# A minibinder against H/ACA ribonucleoprotein complex subunit 2

A tyrosine, one helical turn from a histidine, is the most distinctive residue of this site on H/ACA ribonucleoprotein complex subunit 2 from Hymenolepididae. The binder is a three-helix protein of 65 residues. None of these designs has been made or assayed, so all structures and effects on binding are computed.

Target sequence: MSDDEVEVPSDDYITVLKGMKYSERMSLAGPIAKPLADKSLKKKIAKLIKKARTQKLVACGIKDCIKQVYKKKNEGIVVMAGDVSPIDTITHLHGICYTNGIPYCYVATRFDLGDSFASNINASCVCIRPHESYRDQYDEVVQKIKELEC

Starting binder: DFARFFQFIARNLAEYSLEEQIRFFERQVDFFEREIRRNGDDEEYLIFRRGFQAILNVVRARAAQ

Predicted complex (target, then binder):
């Protein structure tokens, strides 16, 4: 599905999410939002996204993430929001990552993902490319994702 | 492995009503049909379309009972 088919969350919904602990927001993730990052991994992902954005190495949104995955199938980390509605809009990206062996996980909500951008972009997913300036942090996230699958 | 992915999706949606499952799988088939028309016959997209269509056929058959 394209990004323009994803329902945009209301300001009231975002206000409610801000008042929740991450552990509470995890309960809002849908049934296919697996593996789901815990608080520790979510924080590591947020830091990684900030660094990758500085290098302009973050694809945002379903269409751009799919393009990036197929552009270089041996590179990238995909992070999806677990509260995307309707959930079927993100399922194909999930499947593409799974079948191509791309490291991927979910964070609880679009608020958790959007907060990482330090901007008001309504992104349901990102694809993070590696760079030498943050390679250790990138590799750590890949390893943590693999541990979630075990 | 595509089969394990399809099993994962089917298993995690099993608690939805049959009507909701049909709607979900129809949307998946429709997405991949559109992408194939837009971008040409991609081998992986054809596999995704076929797999989601197979699940859709099973769920429709159950709903008709």

The tyrosine is the target's Tyr98, on a helical stretch that also carries Thr91, His92, His94, Gly95, Ile96 and Thr99. Nearby are the helical Lys63 and Tyr70, and loops spanning Pro31 to Lys34 and Pro86 to Thr89. Each variant is built on the running best, initially the starting binder, and compared with it. Substitutions are always in the binder.

## The target's helical face

Leucine in place of Phe2, with histidine in place of Glu44, is expected to reduce affinity. Phe2, in the binder's first helix, lies against the target's Thr99, while Glu44, in the third, hydrogen-bonds to Tyr70 and Asn100 and forms a salt bridge with Lys73. The variant has no reliable pose, and either the lost ring or the lost charge could be responsible.

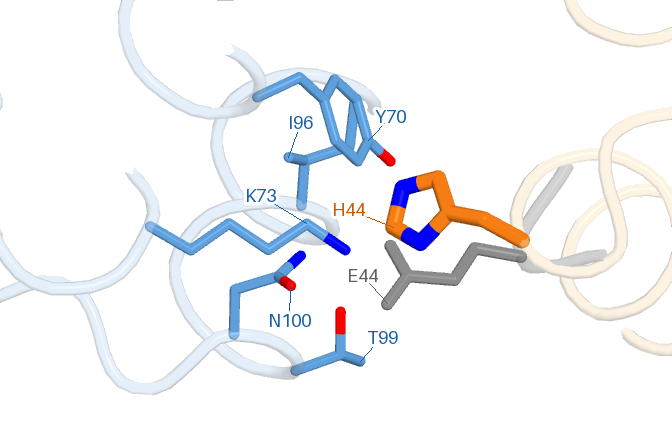
Histidine in place of Glu44 near Tyr70, Lys73 and Asn100, overlaid on the earlier pose, with the old side chain gray, the new one orange and target residues blue. Throughout, dashed lines are the polar contacts of just the one model drawn; the description keeps to bonds found in a majority of the models.

With leucine in place of Phe5, the binder is much less likely to bind, by the model. The first-helix ring covers the target's His94, Gly95 and Tyr98, and without it no convincing complex emerges. Glycine leaves a shallow hollow on a helix, which a broad, flat ring probably fills better than a branched chain.

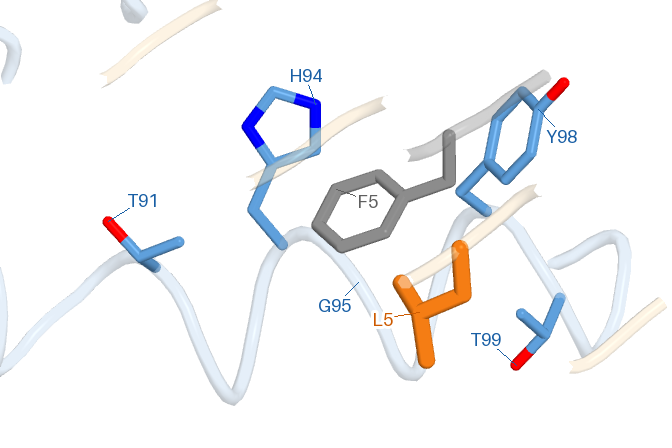
Leucine in place of Phe5, with the target's His94, Gly95 and Tyr98.

Tryptophan in place of Phe8, a turn further along, is expected to enhance affinity greatly. Phe8 touches the target's Ile32, Lys34 and His94, whereas tryptophan keeps His94 and exchanges the loop residues for Tyr98. The binder's Phe2 also gains Ile96, although its Phe24 leaves Ile87. The larger indole plausibly spans the histidine and tyrosine better, and this variant becomes the running best.

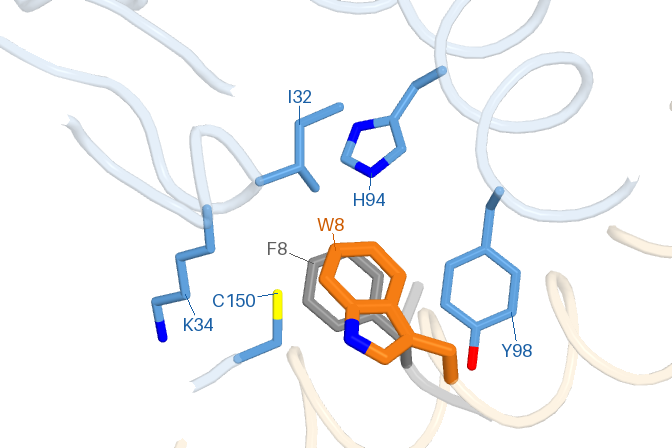
Tryptophan in place of Phe8, with the target's Ile32, Lys34, His94 and Tyr98.

## The second helix at His92 and Asp88

Tyrosine in place of Phe32 is expected to hurt. Both rings rest on the target's His92, and tyrosine adds a hydrogen bond to it. A hydroxyl must shed water to enter an interface, and the new bond may not repay that cost.

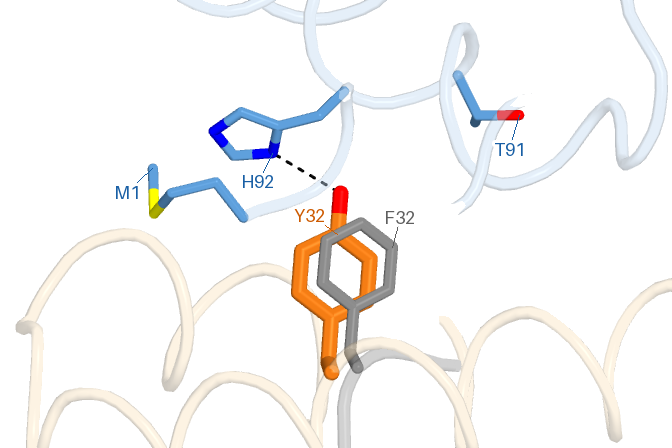
Tyrosine in place of Phe32, with the target's Thr91 and His92.

A large drop in affinity is predicted for glutamate in place of Gln28. The neutral amide hydrogen-bonds to the target's Asp88 and Thr91. Glutamate still touches both, but bonds to His92 instead and brings its negative charge close to Asp88. Repulsion and the loss of a hydrogen-bond donor probably both contribute.

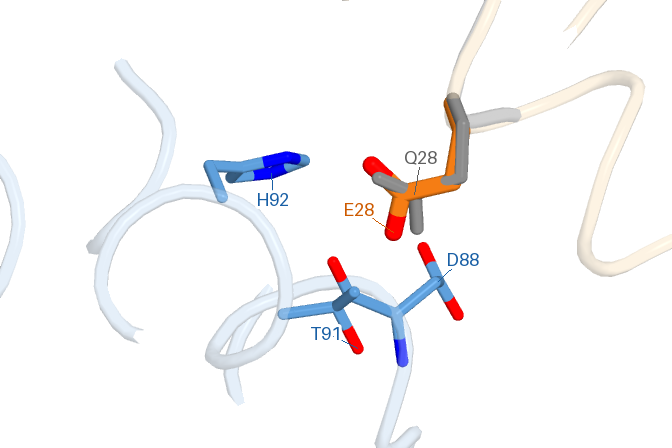
Glutamate in place of Gln28 near the target's Asp88, Thr91 and His92, with the old binder overlaid on the new pose.

Glutamine in place of Phe5, combined with methionine in place of Arg27, is expected to hurt badly. The pair removes the ring over the target's Gly95 and a salt bridge to its Asp88, and the model cannot place the binder with confidence. The result echoes that of leucine at position 5, though the two substitutions cannot be separated.

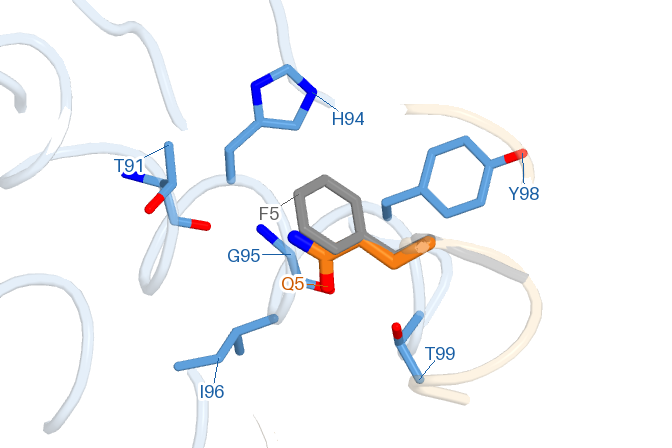
Glutamine in place of Phe5 near the target's His94, Gly95 and Tyr98, overlaid on the earlier pose.

Tyrosine in place of Arg27 and methionine in place of Arg34 together make binding far less likely, by the model. Tyrosine lies against the target's Asp88 and Thr89 but cannot form the salt bridge, and methionine gives up a marginal contact with Glu5. The binder also shifts, taking its Trp8 off Tyr98 and its Phe2 off Gly95 and Ile96. The cost may therefore extend well beyond the substituted helix.

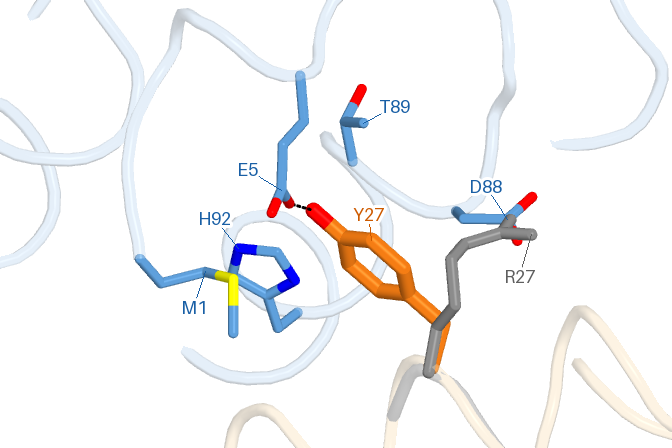
Tyrosine in place of Arg27 near the target's Asp88 and Thr89, with the old binder overlaid on the new pose.

## Nonpolar contacts and the acidic loop

Glutamate in place of Phe2, with glutamine in place of Phe24, is expected to reduce affinity sharply. In the running best, Phe2 covers the target's Gly95, Ile96 and Thr99, and Phe24 meets Ile32. No dependable pose remains, perhaps because polar side chains suit these largely nonpolar patches poorly.

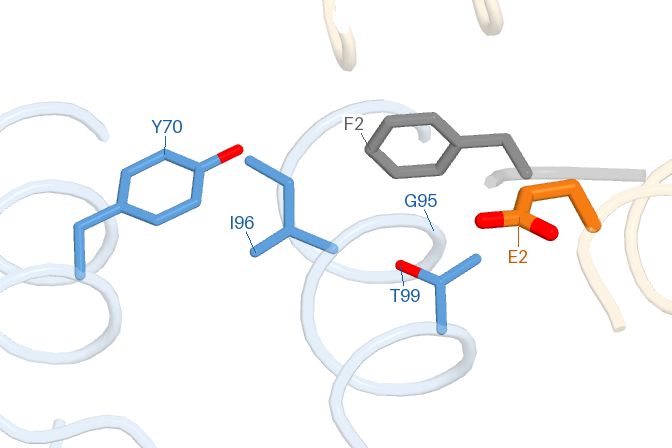
Glutamate in place of Phe2, with the target's Gly95, Ile96 and Thr99.

The model makes a binder with arginine in place of Leu13 much less likely to bind. This first-helix leucine only grazes the target's Ile32, yet the variant's placement becomes uncertain. So light a contact does not explain the loss, though a long, charged side chain may fit badly here or disturb the binder's own packing.

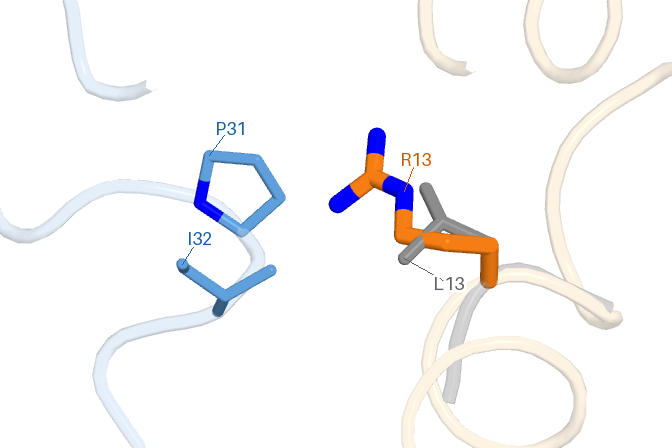
Arginine in place of Leu13 near the target's Pro31 and Ile32, overlaid on the earlier pose.

Glutamine in place of Arg27, on its own, is expected to hurt considerably. Arginine lies along the target's Asp88 and pairs with its charge, whereas the shorter, neutral glutamine hardly reaches it. The binder's Phe31 also loses Glu5. In this arrangement, arginine's length and charge appear to suit the acidic loop.

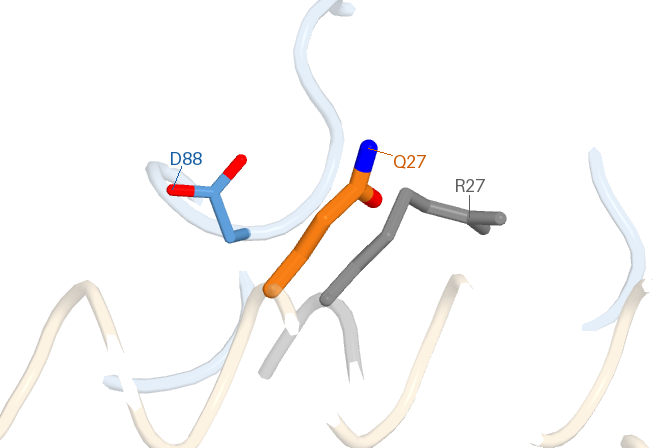
Glutamine in place of Arg27, with the target's Asp88.

Predicted affinity falls steeply with tyrosine in place of Phe2 and asparagine in place of Ile9. The first adds a hydroxyl to the ring at the target's Ile96, and the second replaces a nonpolar partner of Ile32 with an amide that is a poor helix former. The model finds no clear docking arrangement, and either substitution could account for this.

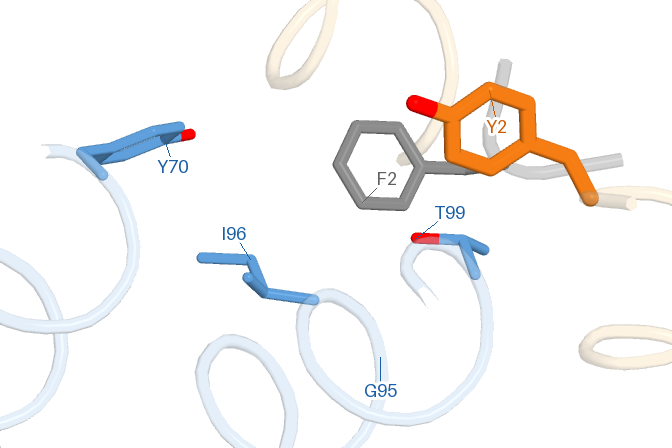
Tyrosine in place of Phe2, with the target's Gly95, Ile96 and Thr99.

## Around Thr91 and the edges of the site

Tyrosines in place of both Ile9 and Phe32 are expected to reduce affinity markedly. Tyr9 keeps the target's Ile32 and adds packing and a hydrogen bond at Thr91, while Tyr32 bonds to His92, including its backbone. These richer contacts do not explain the decline. Tyr32 is already unfavorable alone, and extra bulk at position 9 may compound the problem.

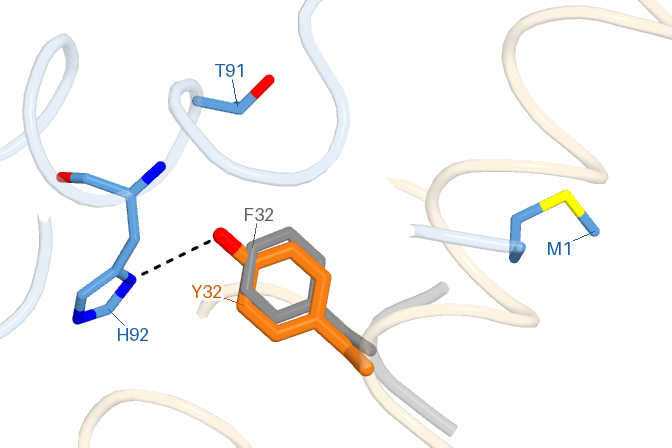
Tyrosine in place of Phe32, with the target's Thr91 and His92.

Alanine in place of Glu15 leaves the binder about as likely to bind, by the model. This loop glutamate only brushes the target's Lys34, and alanine has no persistent contact. The position appears peripheral, and the substitution is not carried forward.

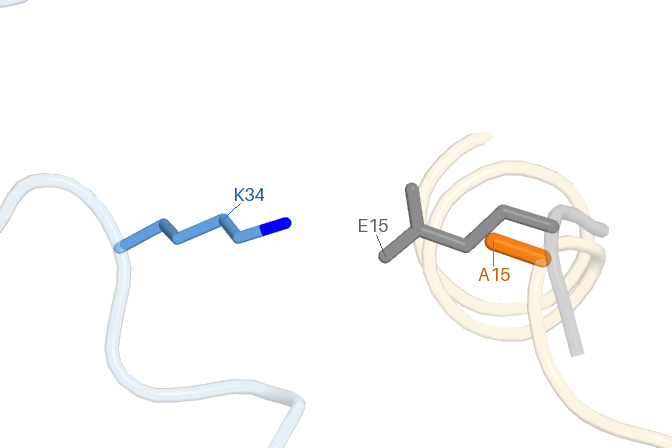
Alanine in place of Glu15, with the target's Lys34.

Tyrosine in place of Phe2, this time with methionine in place of Gln28, is expected to hurt severely. Tyrosine keeps the target's Gly95 and Thr99 but loses Ile96. Methionine packs against Asp88 and Thr91 without the glutamine's hydrogen bonds. As with glutamate at position 28, the missing amide may matter, but its share of the loss is unknown.

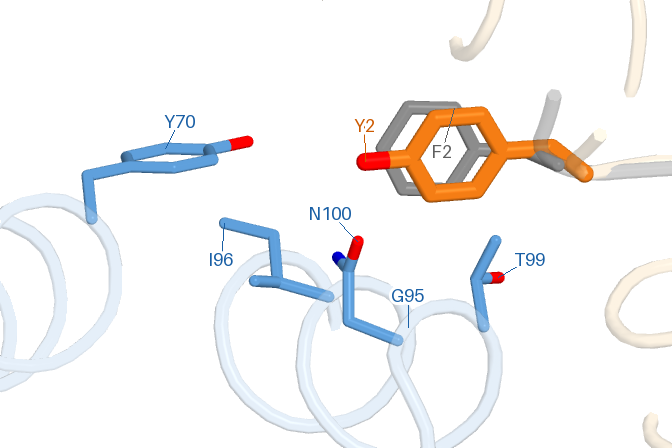
Tyrosine in place of Phe2, with the target's Gly95, Ile96 and Thr99.

Phenylalanine in place of Glu44 makes the binder less likely to bind, by the model. In the running best, the glutamate hydrogen-bonds to the target's Tyr70 and His92. The ring can only pack, against Tyr70 and Ile96, and the binder's neighboring Tyr45 loses His92. This edge seems to reward a carboxylate more than added nonpolar surface.

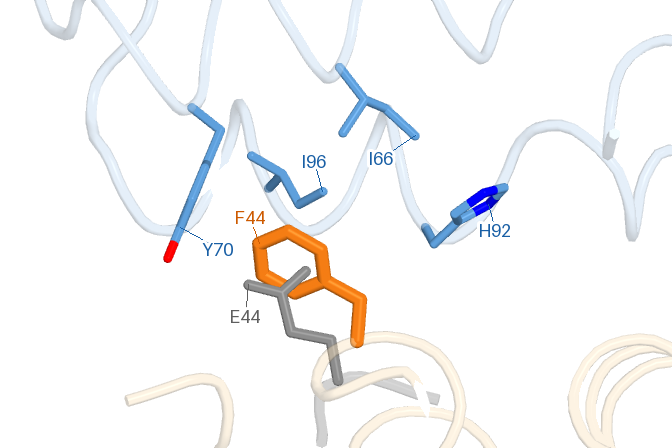
Phenylalanine in place of Glu44, with the target's Tyr70, His92 and Ile96.

## The two target loops and the adjoining helix

Tyrosine in place of Arg27, paired with leucine in place of Phe48, is expected to reduce affinity substantially. The tyrosine leaves the target's Asp88 for Pro86, giving up the salt bridge. In the third helix, leucine keeps His92 but no longer reaches Gly95. Both losses are plausible causes.

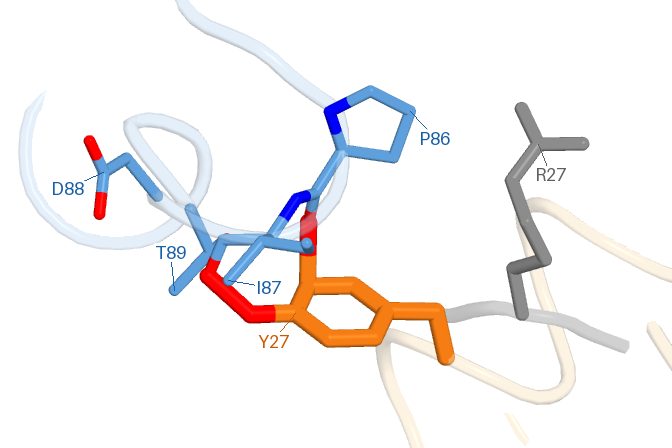
Tyrosine in place of Arg27, with the target's loop from Pro86 to Thr89.

With isoleucine in place of Asn12, binding is far less likely, by the model. The asparagine, late in the first helix, rests against the target's Lys34, and the variant has no trustworthy pose. A branched, nonpolar side chain may be a poor neighbor for the lysine and the loop's polar backbone.

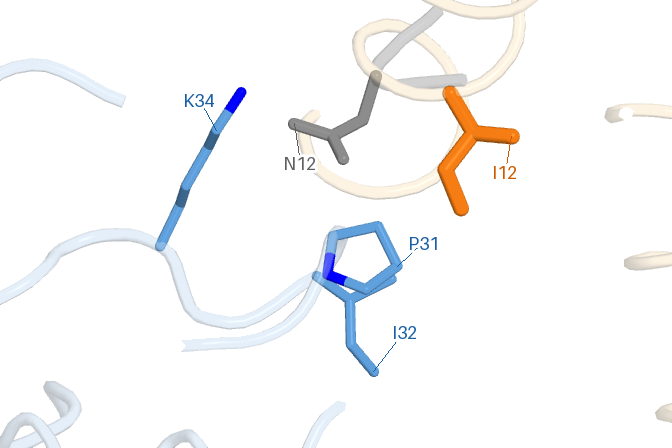
Isoleucine in place of Asn12 near the target's Pro31, Ile32 and Lys34, overlaid on the earlier pose.

Proline in place of Arg4, together with alanine in place of Phe31, is expected to enhance affinity. Position 4 only skims the target's Tyr98 with either residue. Phe31 contacts Glu5, Asp88 and Thr89, whereas the small alanine meets Ile87. The binder's Leu13 gains Pro31, its Phe32 gains Thr89, and its Glu35 no longer lies near the like charge of Glu5. Arg27 now packs against Pro86 and loses its salt bridge, which is thus dispensable in this arrangement.

Removing the ring may let the second helix settle differently against the loop, while proline is often tolerated in a helix's first turn. Neither substitution is tried alone, so the credit belongs to the pair, and both enter the running best.

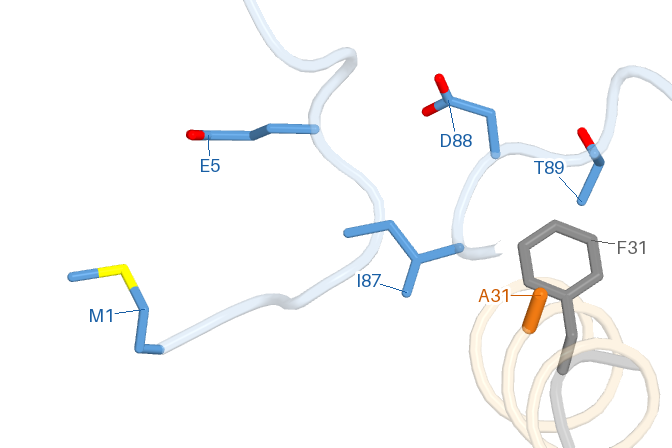
Alanine in place of Phe31, with the target's Glu5, Ile87, Asp88 and Thr89.

Threonine in place of Phe5, with aspartate in place of Asn12, is expected to hurt greatly. Asn12 now hydrogen-bonds to the target's Lys34 and the backbone of Pro31, and aspartate cannot donate a bond to a backbone carbonyl. Threonine offers little to cover His94, Gly95 and Tyr98. The pose is again unresolved, as in every variant lacking Phe5.

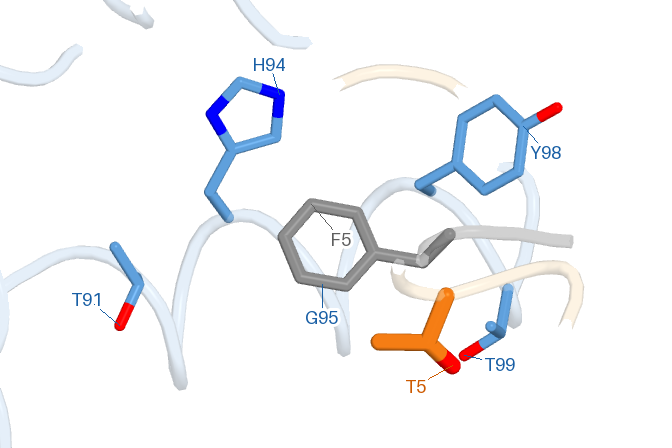
Threonine in place of Phe5, with the target's His94, Gly95 and Tyr98.

## The resulting interface

The best design overall carries proline in place of Arg4, tryptophan in place of Phe8 and alanine in place of Phe31. It is much more likely to bind than the starting design, by the model, and its interface is predicted with confidence.

Final binder: DFAPFFQWIARNLAEYSLEEQIRFFERQVDAFEREIRRNGDDEEYLIFRRGFQAILNVVRARAAQ

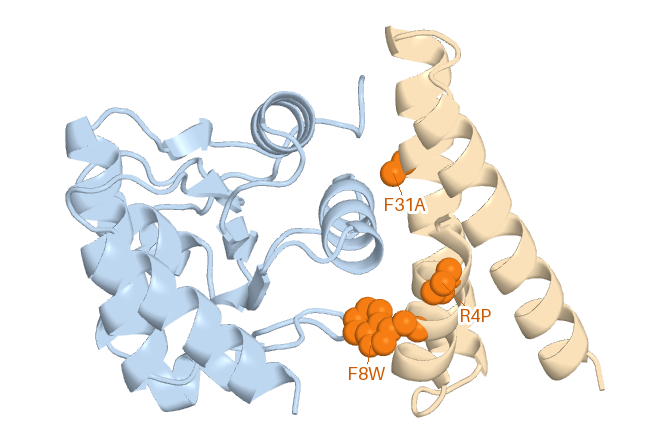
The final complex, with the target pale blue, the binder pale orange and the side chains that differ from the start as orange spheres.

The predictions favor broad aromatic side chains against the target's helical face. The clearest cases are the binder's Phe5 over His94, Gly95 and Tyr98, and Trp8 against His94 and Tyr98. Phe32 suits His92 better without a hydroxyl. Phe2 and Phe48 flank Gly95, while Ile9 and Phe24 meet Ile32, although these positions are varied only in combination. Leu13, against Pro31, is preferred to arginine.

Among polar residues, the predictions favor Gln28 at Thr91 and the backbone of Pro86, Asn12 at Pro31 and Lys34, and Glu44 at Tyr70 and His92. The binder's Glu35 also pairs with Lys63, though that position is never varied. Arginine remains preferred at position 27 even though its salt bridge is not retained, and a small residue at position 31 is favored in company with Pro4.

On these predictions, a binder should avoid negative charge beside the target's Asp88, smaller or polar replacements for the ring over Gly95, and nonpolar residues at positions 12 and 44. Added hydroxyl groups also warrant caution, since their extra hydrogen bonds do not raise predicted affinity here.